Mutating a minibinder against a bacterial SpoVT-AbrB domain protein

The starting design is an 81-residue minibinder with two helices, modelled against a bacterial SpoVT-AbrB domain-containing protein, or possibly one domain of it. Structures and outcomes alike come from prediction, and none has been checked by experiment.

Target: MATHKVKMTLPPREIKRADATFDVERDGKKFGTLEISNGSIVWFPPYTQEGLKMSWKKFAQLMEEHATRVERR

Starting design: SNNEITEAGLSKRELLELRQIAVIALGMFIDALRAEIEAARRGESDASPAELATLISIKENSRSIRRTIRRNVDRMEAAMQ

Folding the sequences together gives this model.
């Protein structure tokens, strides 16, 4: 049973640029950092030096492809 | 299989977990944007009219994105438990 604890960091200056950082823990352990901006997300796993960036639209498409592959009738 | 990697470089399981995190994060972001917009409308913020318009646009886009991401996956996973 996994729980996610998400802590947002959003200084006033960065909200005007739509940049927010989210530190994520899973079951009490550091799980990664999510950065969101106007139009994209960047995911930093805890043991990588590079972020995985994609547009919000691309992210939504991947979610639909992998989680909702239900054939329409 | 568990070894399938999407073009984003994440496994299917990682992508689903990241989606849950993103939905939570977008909710928090939208709430923060709403509070800032309300403060600006009450004259309690230094936001210019252009900045206020930008905040509103970002909030609306974020709400649309969150709706899309939530629509298809959480309902099925919840229904299966």
């Amino acid at each position: 049973m996994a729980t996610h604890k998400v802590k947002m960091t959003l200084p006033p200056r960065e909200i005007k640029r739509a940049d927010a950082t989210f530190d994520v823990e899973r079951d009490g352990k550091k799980f990664g950092t999510l950065e969101i901006s106007n139009g994209s997300i960047v995911w930093f796993p805890p043991y990588t030096q590079e972020g995985l960036k994609m547009s919000w639209k691309k992210f939504a498409q991947l979610m639909e492809e992998h989680a909702t592959r239900v054939e329409r009738r | 299989s568990n070894n399938e990697i999407t073009e984003a470089g994440l496994s299917k399981r990682e992508l689903l977990e990241l989606r849950q995190i993103a939905v939570i994060a977008l909710g928090m972001f939208i709430d923060a944007l709403r509070a800032e917009i309300e403060a600006a409308r009450r004259g309690e913020s230094d936001a210019s009219p252009a900045e206020l318009a930008t905040l509103i646009s970002i909030k609306e886009n974020s709400r649309s994105i969150r709706r899309t991401i939530r629509r298809n996956v959480d309902r099925m996973e919840a229904a299966m438990q």

The binder's first helix makes most of the contacts. Its L15, L18, R19, A22 and L26 lie along a largely hydrophobic surface that includes the target's helical W56, F59, L62 and M63. Its I21, I24, A25 and M28 face the target's strands around H4, V6, F22 and V24. The second helix adds scattered contacts, and binder E7, E17 and E51 form salt bridges with target K58, R26 and K16, respectively.

The first step is I21->F, in the first helix. With this mutation, the binder is expected to bind far less tightly. The isoleucine fits among target H4, V24, F31 and W43, whereas the variant cannot be placed reliably on the target. A rigid aromatic ring is probably too bulky for that space. The starting design remains the current lead.

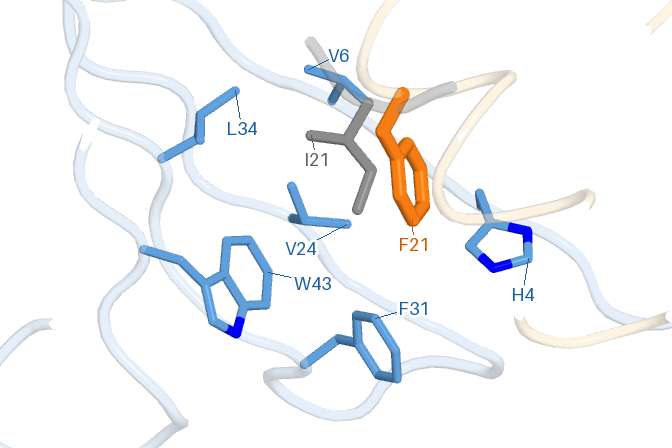
I21->F beside target H4, V24, F31 and W43, with the old side chain in gray, the new one in orange and target residues in blue. In every panel, a dashed line is a polar contact in that particular model; some don't hold up in repeat predictions, and the text doesn't count them.

Next comes F29->R, further along the same helix. Predicted affinity rises greatly over the current lead. The phenylalanine rests against target L10, A18, A20 and I36. Arginine keeps the contacts with A20 and I36, reaches target D19, and hydrogen-bonds to the backbone of target R17 and A18. The site seems to suit a long side chain whose stem can pack while its tip donates hydrogen bonds to exposed carbonyls. This variant becomes the current lead.

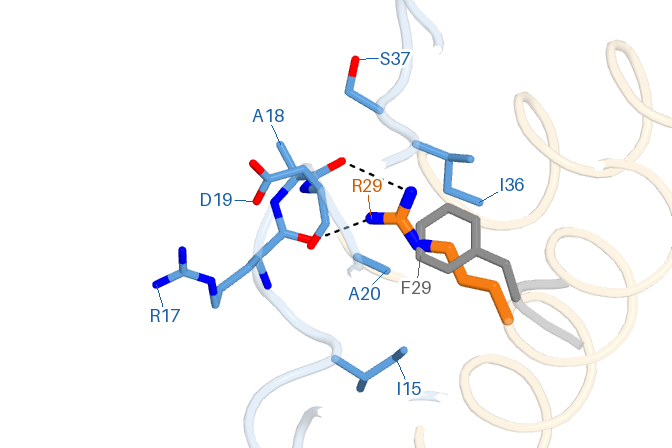
F29->R with target R17, A18, D19, A20 and I36.

The A47->V variant, changed in the loop between the helices, is predicted to keep the current lead's affinity. Alanine only grazes target K16 and valine makes no lasting contact, so the extra bulk has little to act on. It is not kept.

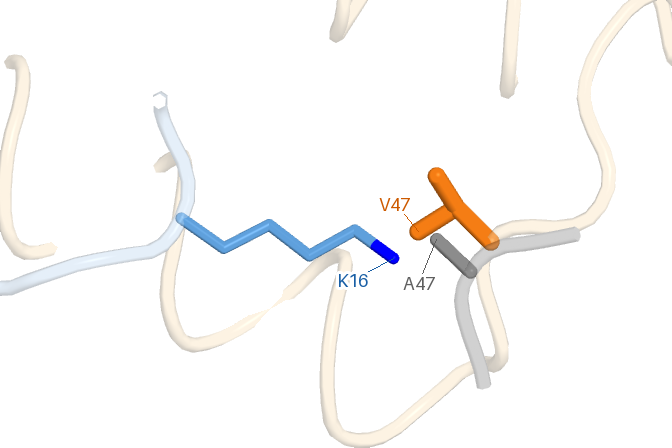
A47->V near target K16.

With K12->S, early in the first helix, the binder is expected to bind about as tightly. Lysine lies against target H66, and serine hydrogen-bonds to it instead. One modest contact apparently substitutes for another, and the current lead stays.

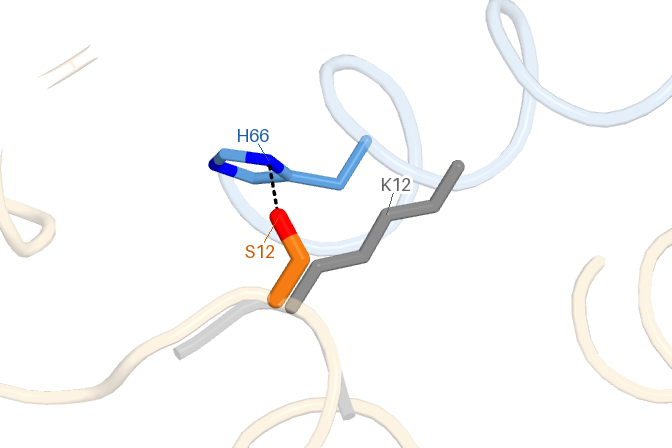
K12->S beside target H66.

For I69->T, in the second helix, predicted affinity falls. Isoleucine packs against target F59, which the smaller, polar threonine hardly reaches. This aromatic surface likely prefers a fully hydrophobic partner, and I69 is retained.

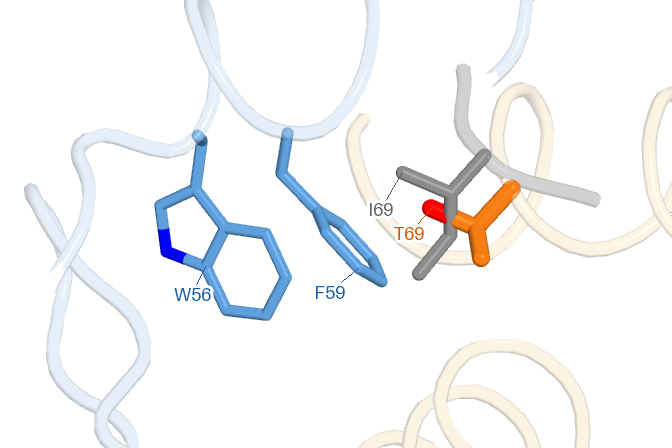
I69->T with target W56 and F59.

The L52->A variant, also in the second helix, is predicted to lose much of its affinity. Binder L52 has no persistent contact with the target, yet the variant finds no dependable binding position. The contacts do not explain this, although an effect on the binder's own packing is possible. The mutation is dropped.

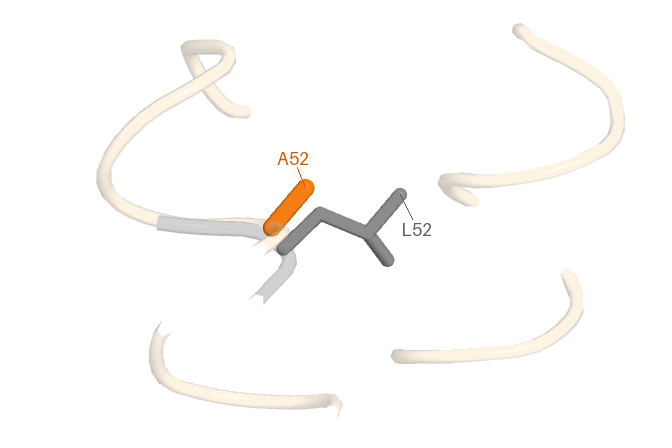
L52->A, with the variant laid onto the earlier design's pose and no target residue close enough to draw.

With E7->F, in the loop before the first helix, the binder is expected to bind less tightly. Glutamate forms a salt bridge with target K58 and touches L62, though it also sits near the like-charged target E65. Phenylalanine packs against target L52, M54 and L62, but the salt bridge goes, as do some contacts made by binder L10, L18 and R29. The new packing seems not to repay these losses, so E7 stays.

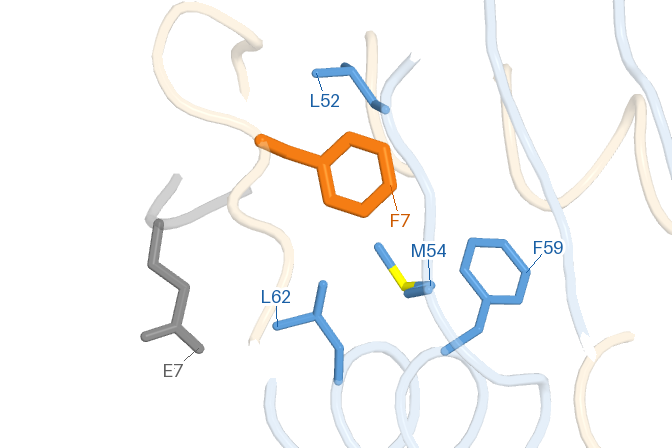
E7->F with target L52, M54, F59 and L62, the old binder laid onto the new pose.

For L33->F, in the first helix, predicted affinity drops far below the current lead's. Leucine touches target I15, while the variant yields no trustworthy complex. The larger ring may be hard to accommodate in this design, but there is no reliable structure to show it. The leucine is kept.

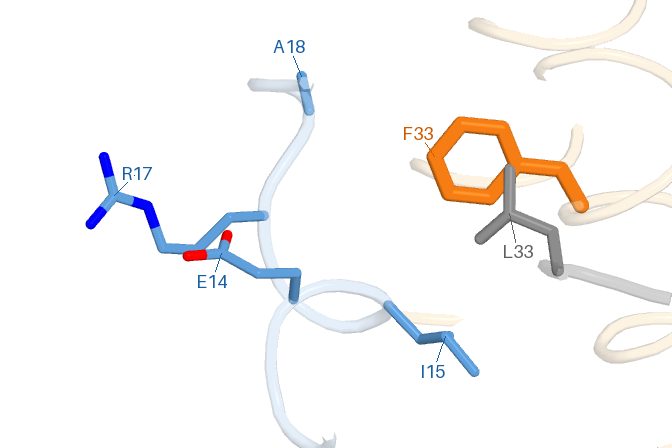
L33->F with target E14, I15, R17 and A18.

The R75->K variant, near the end of the second helix, is predicted to hold its affinity. Arginine touches target V70 and lies near the like-charged target R72, while lysine touches target T68. The positive charge is preserved and one peripheral contact replaces another. The current lead is unchanged.

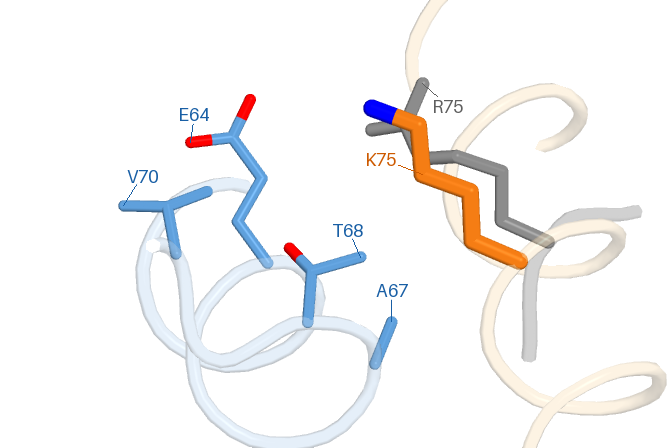
R75->K with target E64, A67, T68 and V70.

With R19->G, in the first helix, the binder is expected to bind more tightly. Arginine lies across target F59 and M63, which glycine scarcely touches. However, binder I69 now reaches target W56 and M63, and binder V73 also meets M63. Removing a long, charged side chain plausibly lets the second helix settle onto this hydrophobic patch, outweighing glycine's usual cost to a helix. The current lead now carries F29->R and R19->G.

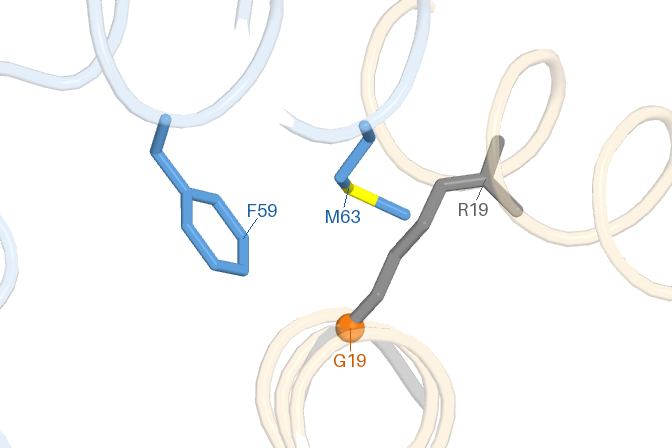
R19->G with target F59 and M63.

For R29->E, predicted affinity decreases. In the current lead, arginine hydrogen-bonds to the backbone of target A18 and D19 and packs against A20 and I36. Glutamate touches target M8 and I36 and forms a salt bridge with target R17, but it cannot donate hydrogen bonds to carbonyls. The original phenylalanine cannot either, which suggests that these bonds are arginine's advantage over both. R29 stays.

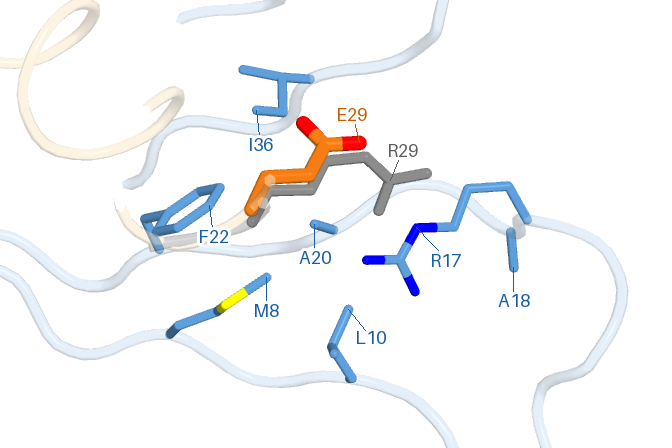
R29->E with target M8, R17, A18, A20 and I36.

The K12->S variant, now made with G19 present, is predicted to keep the same affinity. Serine retains lysine's contact with target H66 and adds a hydrogen bond to it, again without a clear benefit. It is not carried forward.

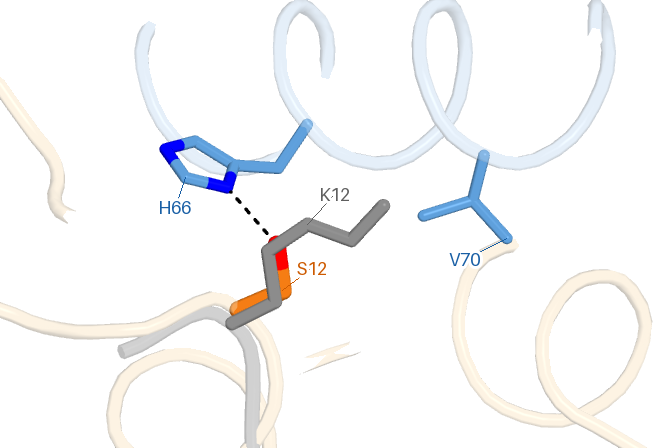
K12->S with target H66 and V70.

With L52->A repeated on the current lead, the binder is expected to bind just as tightly. Neither side chain holds a contact with the target. The only sequence difference from the earlier attempt is R19->G, so the improved interface may tolerate a change that previously upset the prediction. The mutation brings no gain and is left out.

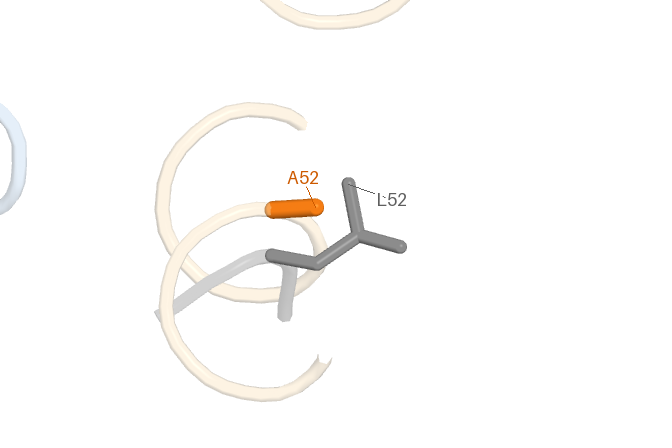
L52->A, with no target residue close enough to draw.

For S57->D, in the second helix, predicted affinity matches the current lead's. Neither residue engages the target steadily, so the added charge has no evident partner. Binder E51 and I58 pick up contacts with target K16 to no apparent effect, and S57 stays.

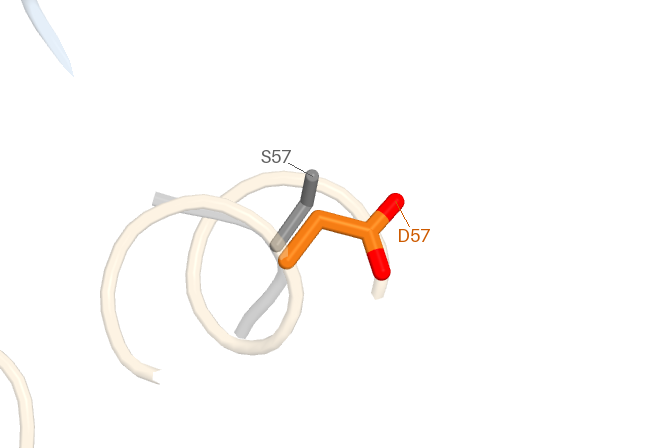
S57->D, with no target residue near enough to be shown.

The D46->P variant, in the connecting loop, is predicted to retain its affinity. Neither aspartate nor proline makes a stable contact with the target, and the loop seems to accept the stiffer residue. The current lead stands.

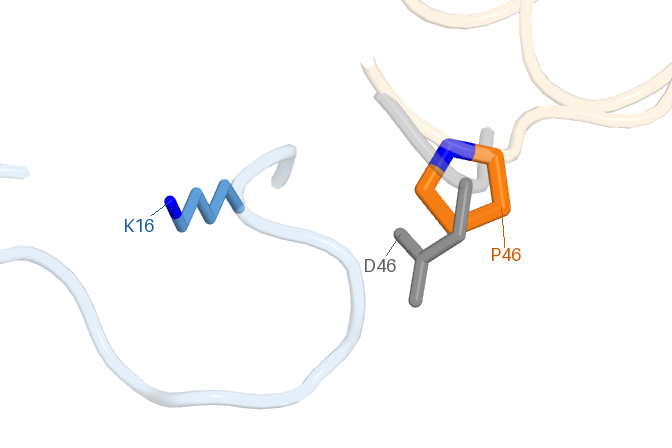
D46->P near target K16.

With L15->Q, in the first helix, the binder is expected to bind less tightly. Leucine nestles against target F59, L62 and M63. Glutamine keeps F59 and M63 but trades L62 for H66, and the salt bridge from binder R75 to target E64 disappears. A polar amide is probably a poor match for this greasy patch, so L15 is retained.

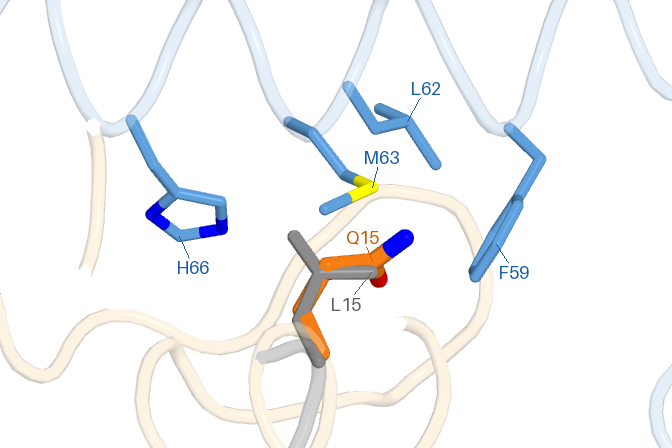
L15->Q with target F59, L62, M63 and H66.

For L33->F, repeated with G19 present, predicted affinity is about level with the current lead's. Here leucine has no lasting target contact, while phenylalanine touches target I15 and K16 without a gain. As with L52->A, the earlier large loss does not recur, so it cannot reflect a fixed limit on side-chain size. The mutation is not adopted.

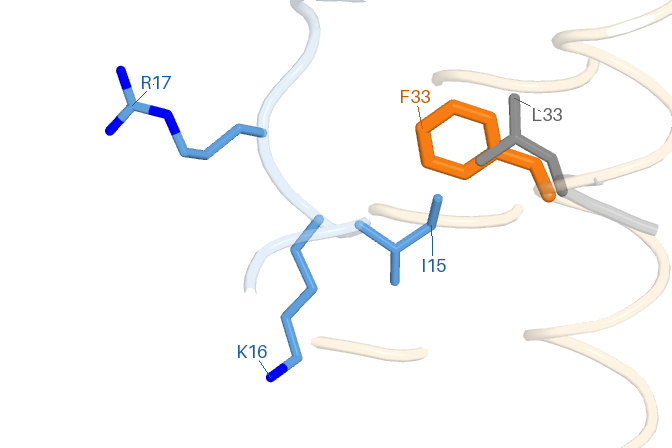
L33->F with target I15, K16 and R17.

The best design overall carries F29->R and R19->G. It is predicted to bind far more tightly than the starting design, and its interface is modelled with confidence.

Final design: SNNEITEAGLSKRELLELGQIAVIALGMRIDALRAEIEAARRGESDASPAELATLISIKENSRSIRRTIRRNVDRMEAAMQ

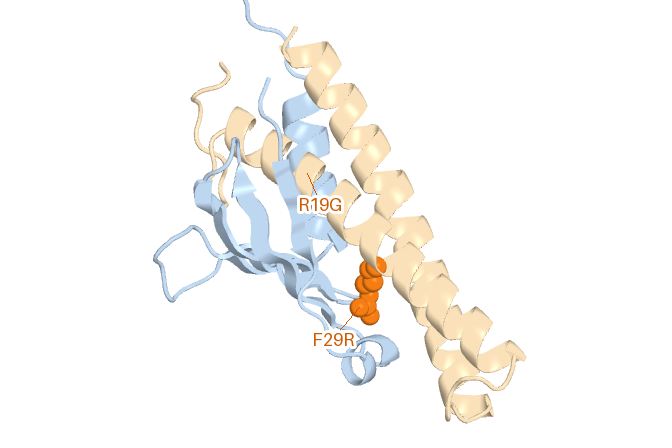
The whole final complex, with the target in pale blue, the binder in pale orange and side chains that differ from the start as orange spheres.

The predictions favor a binder that covers the target's W56, F59, L62 and M63 with hydrophobic side chains, notably leucine at binder position 15 and isoleucine at 69. Glycine is preferred to arginine at 19, apparently because it makes room for the second helix. Against the target's strands, binder position 21 favors isoleucine over phenylalanine. Binder L18, A22, I24, A25, L26 and M28 complete the hydrophobic face, though they are not varied here.

On the polar side, the predictions favor arginine at binder position 29, donating hydrogen bonds to the target backbone around A18, and glutamate at 7, paired with target K58. They disfavor polar replacements at 15 and 69, and phenylalanine or glutamate at 29. The substitutions at binder positions 12, 46, 47, 57 and 75 make little predicted difference, while those at 33 and 52 are tolerated only once G19 is in place.